# Side-chain changes in a nanobody against a winged helix-turn-helix protein

The starting design is a 113-residue nanobody (VHH), modelled against a winged helix-turn-helix domain-containing protein from Bacteroidota. None of these binders has been made or assayed: the structures and binding effects are all computed.

Target: MELEKLKTVASTITVILEEEGIMSLDELRDMVNLPEKDVLLALDWLHGKERVELLPAENIMLVFNLLAEQHFIQNSHM

Starting design: DVQLVESGGGLVQPGGSLRLSCAASESGFSPYPIAWYRQGPGEQRELVAVIQGETNTYYADSVKGRFTISRDNAKNMVYLLMSNLRPEDTAVYYCNRNENGPWGQGTQVTVSS

The two are predicted to dock like this:
């Protein structure tokens, strides 16, 4: 996967996490609607940059956006 | 790693309430999610509730509507308010940032008549 495509998929993931809050990996994959390999590569890239966190919860994997605080600051200009 | 300490457990009647506390030794909660887990007799440890920030929460189906996770960033505290307790909620409760540890000693909650 090319770097530009990787960044696009990663940006899509980030936007979805900000809108939906906490999601399972399966829910995220369904909503992104891209090849599983591309989604997993983008999540790994984001995880390596400390932009997401993954937390196993019994039979599911929860995905968190660690940059949510930055996004709120950018959008909370009141 | 951040040291997390659980407290607030005890013996309570069915239908009763308890509030558990999770204290951090430093201001290490944000931006990470903090989760409560529990382990009942002969059971594997299971995730009960998660909080990230002030409002981003997750609850296991077995506790939805009965348990509330909350955070006080000024005190570096995370709370689990447990209401309408049932015997099956009997467990040692732990808080942690992830399931890899380190785990504290936990706090025992016993629901019995």
């Amino acid at each position: 996967m090319e770097l530009e495509k990787l960044k696009t998929v990663a940006s899509t993931i980030t936007v979805i996490l900000e809108e939906e809050g906490i999601m399972s990996l399966d829910e995220l994959r369904d909503m992104v609607n891209l090849p599983e390999k591309d989604v997993l590569l983008a999540l790994d890239w984001l995880h390596g940059k400390e932009r997401v966190e993954l937390l196993p919860a019994e039979n599911i994997m929860l995905v968190f956006n660690l940059l949510a605080e930055q996004h709120f600051i950018q959008n909370s200009h009141m | 790693d951040v040291q997390l300490v659980e407290s607030g457990g005890g013996l309570v009647q069915p239908g009763g309430s308890l509030r558990l506390s999770c204290a951090a030794s430093e201001s290490g909660f944000s931006p990470y999610p903090i989760a409560w887990y529990r382990q009942g007799p002969g059971e594997q440890r299971e995730l009960v509730a998660v909080i990230q920030g002030e409002t981003n929460t997750y609850y296991a189906d077995s506790v939805k509507g009965r348990f509330t996770i909350s955070r006080d960033n000024a005190k570096n505290m995370v709370y689990l308010l447990m209401s309408n307790l049932r015997p099956e909620d009997t467990a040692v409760y732990y808080c942690n940032r992830n399931e890899n540890g380190p785990w504290g000693q936990g706090t025992q909650v016993t629901v019995s008549s």

Numbering runs sequentially along each chain, without an antibody scheme. Residues belong to the binder unless labelled as the target's.

The nanobody sits across the target's strands and neighbouring loops. In CDR1, P31 and Y32 rest on target L66, and P33 on target E53 and F64. In CDR2, V50 meets target L55 and F64, while Q52 lies against target F64 and hydrogen-bonds to the target N65 backbone. N56 touches target I22, and Y58 covers target I22, I60 and L62. Framework L47 meets target L55 and A57, E99 in CDR3 touches target P56, and framework E46 sits near the like-charged target E58.

## 1. P31G

This change removes the CDR1 proline ring that rests on target L66. Predicted binding is about the same, so the starting design stays. The pose shifts, leaving glycine only grazing target L67 and Q70. The ring's contact appears dispensable.

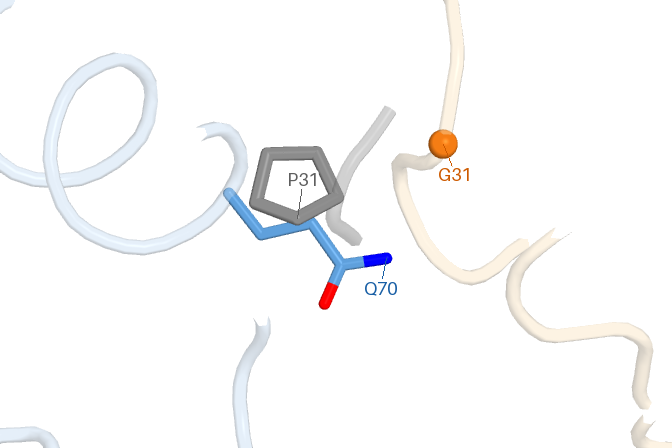
P31G near target Q70, with the old side chain in gray, the new residue in orange and target residues in blue. Only one of the repeated predictions is pictured each time, with dashes for its possible hydrogen bonds; the text follows the consensus of the predictions, so the two can differ.

## 2. P33Y

P33, also in CDR1, lies against target E53 and F64. With tyrosine here, the modelled interface improves greatly, and this becomes the best design so far. Y33 keeps both contacts, reaches target L66 and hydrogen-bonds to target E53. Tyrosine probably suits this mixed surface because its ring covers hydrophobic side chains while its hydroxyl can pair with a carboxylate.

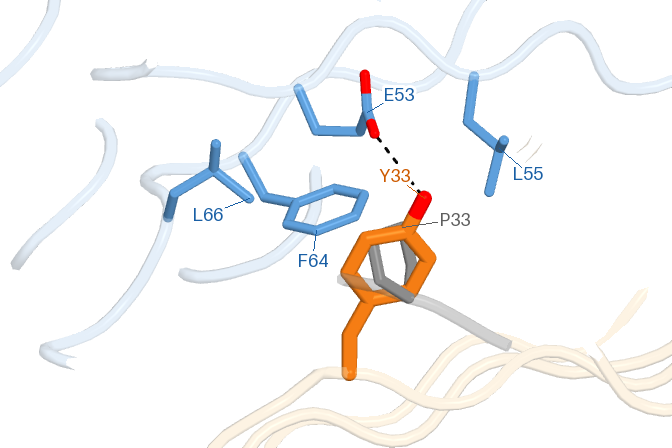
P33Y with target E53, L55, F64 and L66.

## 3. P31I/N56P/Y58G

In the P33Y design, P31 touches target A68 and E69. N56 meets target G21 and I22, hydrogen-bonding to the latter's backbone, and Y58 covers target I22, I60 and L62. The combination is predicted to impair binding severely and is dropped. No reliable pose emerges. Stripping the ring from a hydrophobic patch could be responsible, as could proline's constraint on CDR2, but the effects cannot be separated.

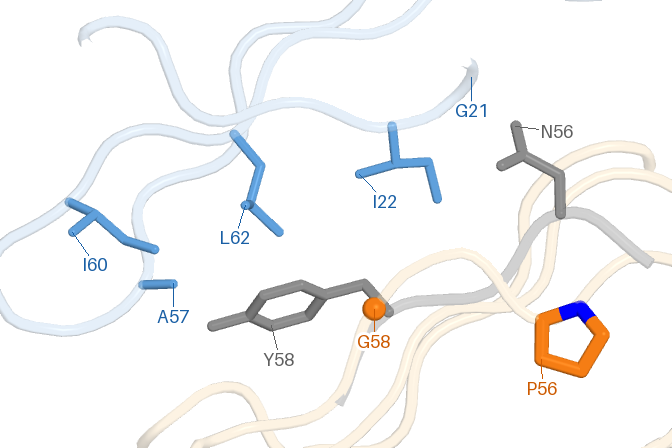
Y58G and N56P overlaid on the earlier pose, with target G21, I22, A57, I60 and L62.

## 4. G28P/Y32V/Y58T

G28 and Y32 in CDR1 have no consistent target contact at this stage, whereas Y58 lies over target I22, I60 and L62. The modelled interface deteriorates sharply, so P33Y remains the best design so far. Again the binder cannot be placed with confidence. Losing Y58 is common to this design and the previous one, which makes it a suspect, although the CDR1 changes could also distort their loop.

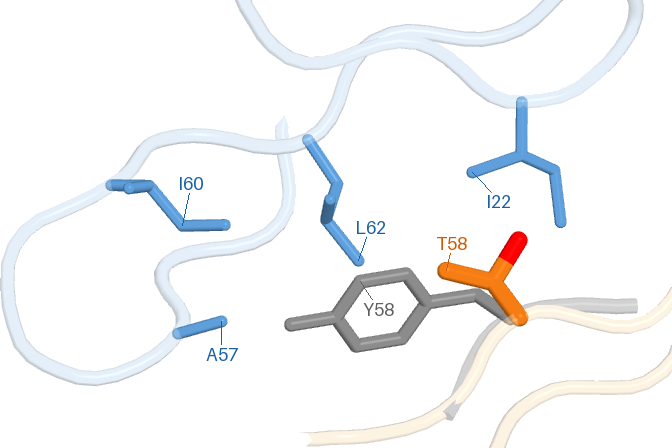
Y58T overlaid on the earlier pose, with target I22, A57, I60 and L62.

## 5. F29Q

F29 in CDR1 makes no lasting contact with the target. Glutamine leaves predicted binding essentially unchanged and is not kept. It brushes target I73 in a shifted pose, where Y32 gains contacts while Q52, N56 and E99 lose some. These gains and losses may cancel.

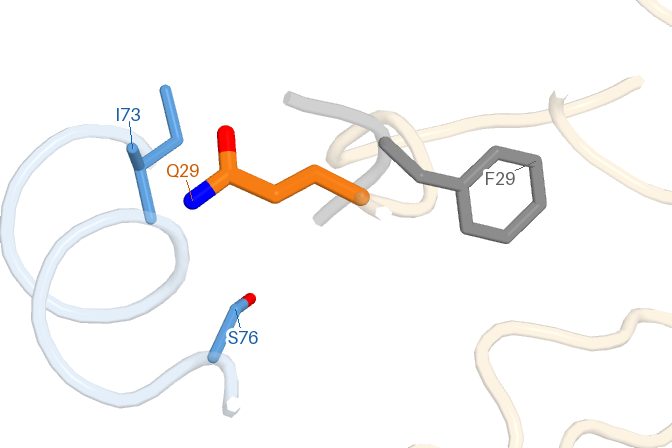
F29Q with target I73 and S76.

## 6. S30A

Neighbouring S30 also lacks a regular partner on the target. The modelled interface holds level with alanine, and serine stays. A30 does meet target F72, but a methyl group at the edge of the site probably buries too little surface to matter.

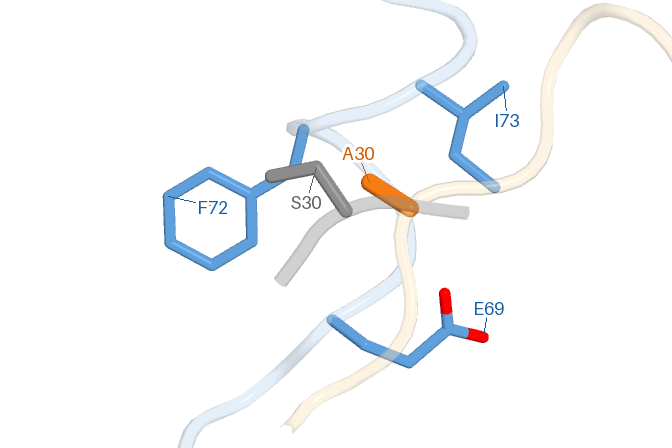
S30A with target E69, F72 and I73.

## 7. N56Q

N56 in CDR2 touches target G21 and I22 and hydrogen-bonds to the target I22 backbone. Lengthening it to glutamine is predicted to improve binding, making P33Y/N56Q the best design so far. Q56 keeps the contacts but loses that bond, while Q52 gains one to the target L67 backbone. The longer amide may let CDR2 settle more favorably, so that the benefit appears at a neighbour.

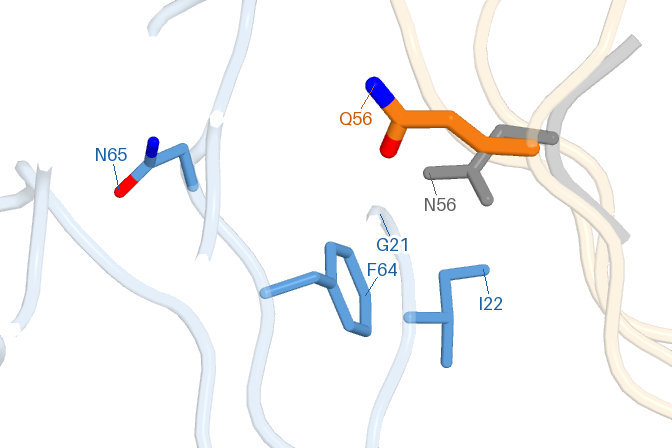
N56Q with target G21, I22, F64 and N65.

## 8. G53F

The binder's G53, in CDR2, only skims target L67. Phenylalanine makes the modelled interface deteriorate badly and is discarded. The ring reaches target E69, but Q52 loses both its packing and its hydrogen bond with target L67. Even relief of the like-charge pairing between E46 and target E58 does not compensate. This turn may need glycine's small size or backbone freedom.

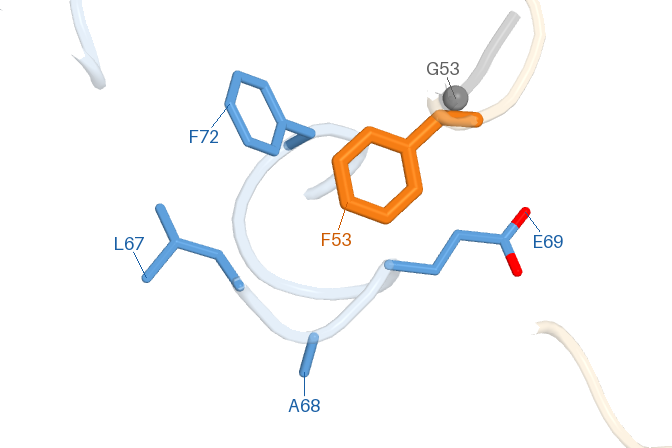
G53F with target L67, A68, E69 and F72.

## 9. Y33P

This restores the original proline in place of Y33, which hydrogen-bonds to target E53 and contacts target E53, F64 and L66. The reversal is predicted to impair binding heavily, so tyrosine stays. Proline still touches target E53 and F64, but loses the bond and target L66. The pose shifts, and Q52 lets go of target L67. Y33 thus seems to help position CDR2 as well as making its own contacts.

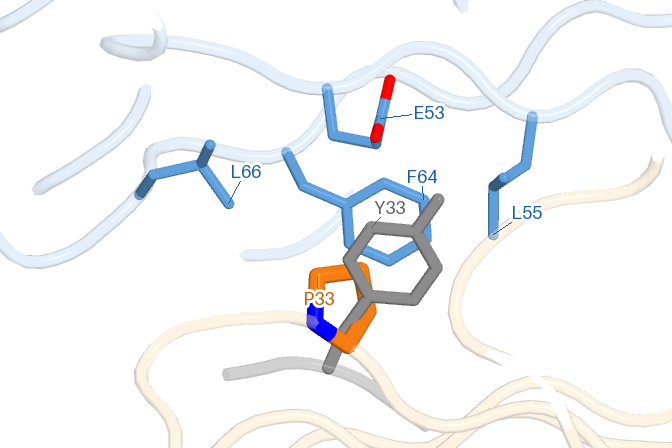
Y33P with target E53, L55, F64 and L66.

## 10. P31R/Y32F/Y58W

P31 now rests against target L67 and A68, Y32 against target A68, and Y58 against target I22, A57, I60 and L62. Together, the changes make no appreciable difference to predicted binding and are set aside. R31 and F32 only graze target Q70, while W58 covers the same patch as tyrosine. Another large aromatic appears acceptable there, at least in this combination.

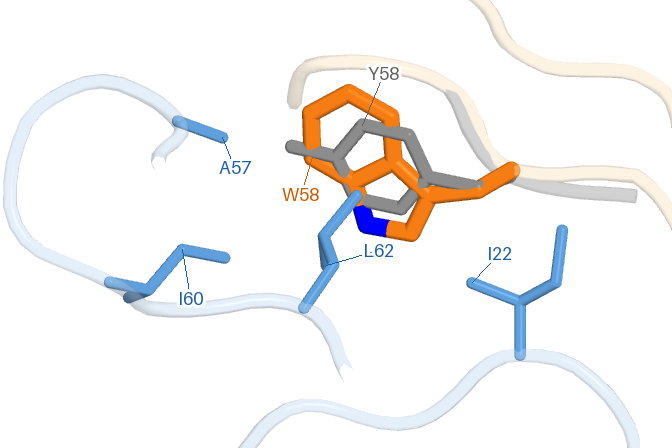
Y58W with target I22, A57, I60 and L62.

## 11. P31R

Here arginine alone replaces the proline beside target L67 and A68. The modelled interface is about as good as before, and P33Y/N56Q remains the best design so far. R31 makes only glancing contact with those residues, while Y33 and R97 gain hydrogen bonds to target Q70. The new bonds may merely offset the looser packing.

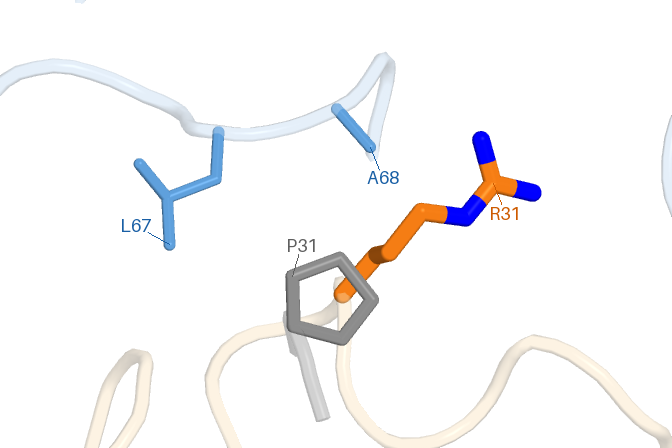
P31R with target L67 and A68.

## 12. R97G

R97 in CDR3 has no steady target contact in the best design so far. Replacing it with glycine is predicted to impair binding, so arginine is retained. G97 has no steady contact either, and the pose shifts, bringing Y32 onto target L66. The contacts do not explain the loss, though glycine might loosen the base of CDR3.

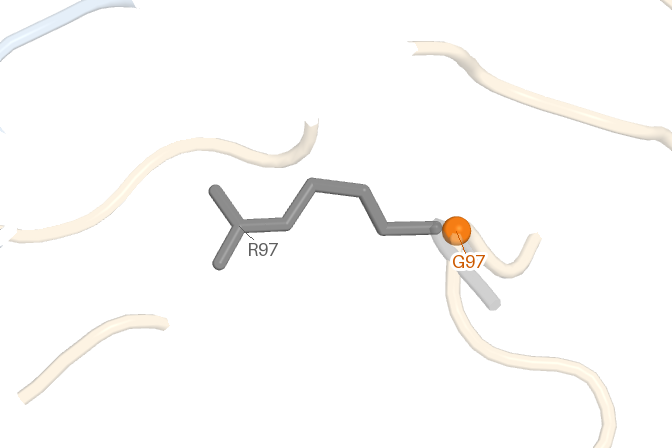
R97G, with no target residue close enough to be drawn.

## 13. P31Y

This puts an aromatic ring where proline meets target L67 and A68. Predicted binding hardly moves, and the change is not adopted. Y31 lies against target A68, and their backbones form a hydrogen bond. Unlike proline, tyrosine has a backbone NH to offer, but the new bond may only make up for the lost contact with target L67.

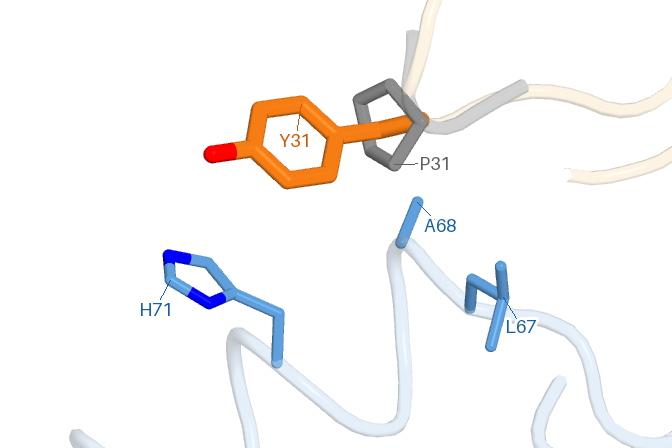
P31Y with target L67, A68 and H71.

## 14. P31R/Y32F/T57I

P31 contacts target L67 and A68, Y32 contacts target A68, and T57 in CDR2 lightly touches target I22. The modelled interface improves, and these changes join P33Y/N56Q in the best design so far.

R31 hydrogen-bonds to the target L67 backbone, and F32 lies against target A68 and Q70. Y33 adds contact with target L55, and the backbones of Y33 and R97 bond to target Q70. I57 still only skims target I22. P31R was neutral both alone and with Y32F/Y58W, so T57I may help indirectly, perhaps by favoring an extended backbone, but no design isolates it.

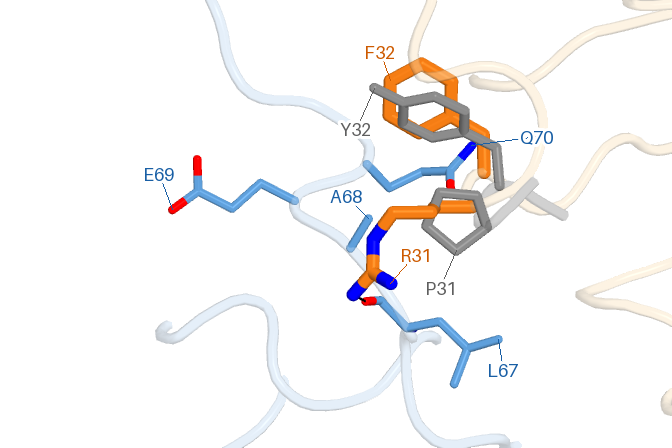
Y32F and P31R with target L67, A68, E69 and Q70.

## 15. G53Y

The binder's G53 still just brushes target L67. With tyrosine, a large loss of binding is predicted, and glycine stays. Y53 rests on target L67, but R31 loses its bond there, F32 leaves target Q70, and Y33 loses its backbone bond to that residue. As with phenylalanine, a bulky ring seems to gain its own contact at the expense of others along this target loop.

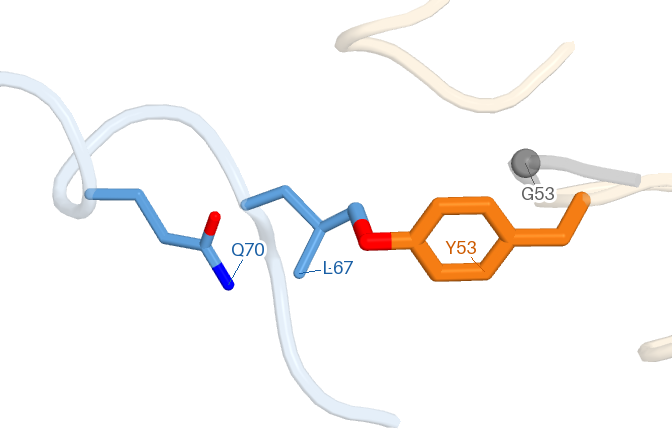
G53Y with target L67 and Q70.

## 16. Q56K

Q56 sits against target G21 and I22. The modelled interface deteriorates with lysine, which is not carried forward. K56 keeps those contacts and adds a hydrogen bond to the target E18 backbone. However, R31 and Y33 lose their bonds to target L67 and Q70, and F32 leaves target A68. The longer, charged side chain may nudge the binder away from its CDR1 contacts.

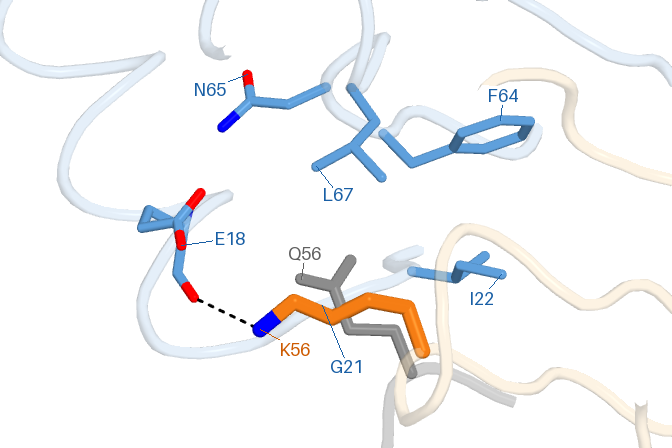
Q56K with target E18, G21, I22, F64, N65 and L67.

## 17. R31L

R31 hydrogen-bonds to the backbone of target L67. Leucine is predicted to bind about equally well, so the best design so far is unchanged. L31 trades the bond for contact with target A68. This fits the other single changes here, which suggest a tolerant position.

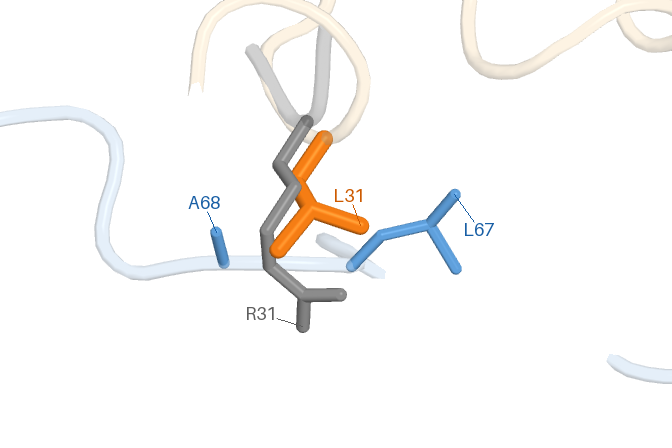
R31L with target L67 and A68.

## 18. Q52H

Q52 lies against target F64 and L67 and hydrogen-bonds to the backbones of target N65 and L67. Histidine is predicted to impair binding and is rejected. It keeps target F64 and N65, but bonds to the backbone of target L66 instead of L67. R31 also loses its bond to target L67, and F32 parts from target A68 and Q70. The rigid ring probably cannot match the reach and geometry of glutamine's amide.

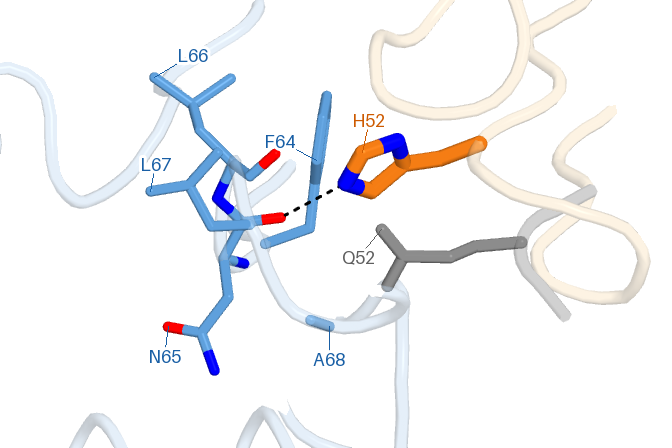
Q52H with target F64, N65, L66, L67 and A68.

## 19. N98S

N98 in CDR3 touches target H71. Shortening it to serine has no clear effect on the modelled interface, and asparagine stays. S98 has no persistent target contact, suggesting that this peripheral interaction contributes little.

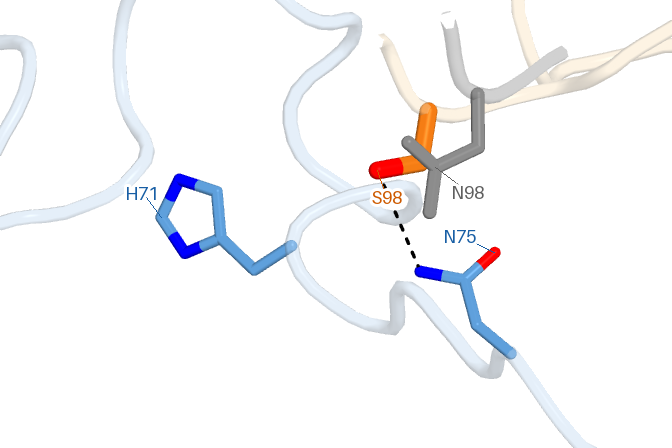
N98S with target H71 and N75.

## What this target wants from a binder

The best design overall is design 14, carrying P31R/Y32F/P33Y/N56Q/T57I. Its interface is confidently modelled, and its predicted binding is far better than that of the start.

Final design: DVQLVESGGGLVQPGGSLRLSCAASESGFSRFYIAWYRQGPGEQRELVAVIQGETQIYYADSVKGRFTISRDNAKNMVYLLMSNLRPEDTAVYYCNRNENGPWGQGTQVTVSS

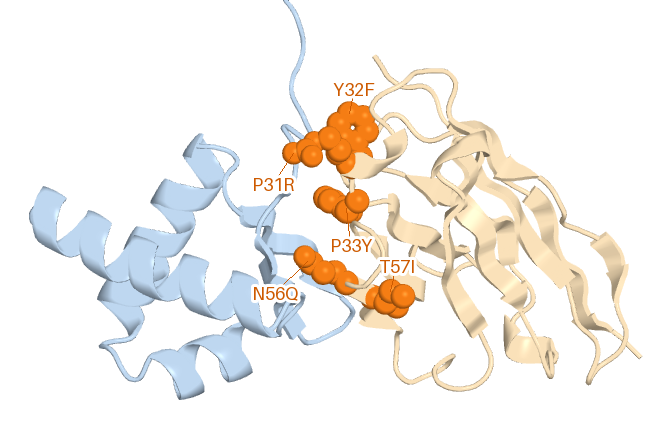
The final complex, with the target in pale blue, the binder in pale orange and side chains that differ from the start as orange spheres.

Above all, the predictions favor tyrosine at binder position 33, where it bonds to target E53 and covers target L55, F64 and L66. In CDR2, they favor glutamine at 52 to bond with the target N65 and L67 backbone, glycine at 53, and glutamine at 56 beside target G21 and I22. A large aromatic at 58 appears to suit the hydrophobic patch of target I22, A57, I60 and L62, although this position was only changed alongside others.

R31, F32 and I57 are favored as a set, with CDR1 and R97 engaging the target loop from L67 to Q70. Position 31 accepts varied side chains, and the changes tried at 29, 30 and 98 matter little.

The predictions argue against proline at 33, histidine at 52, aromatic bulk at 53, lysine at 56 and glycine at 97, and more tentatively against small residues at 58. On this target, a new contact tends to be a poor trade when it disturbs the hydrogen bonds already made to that loop.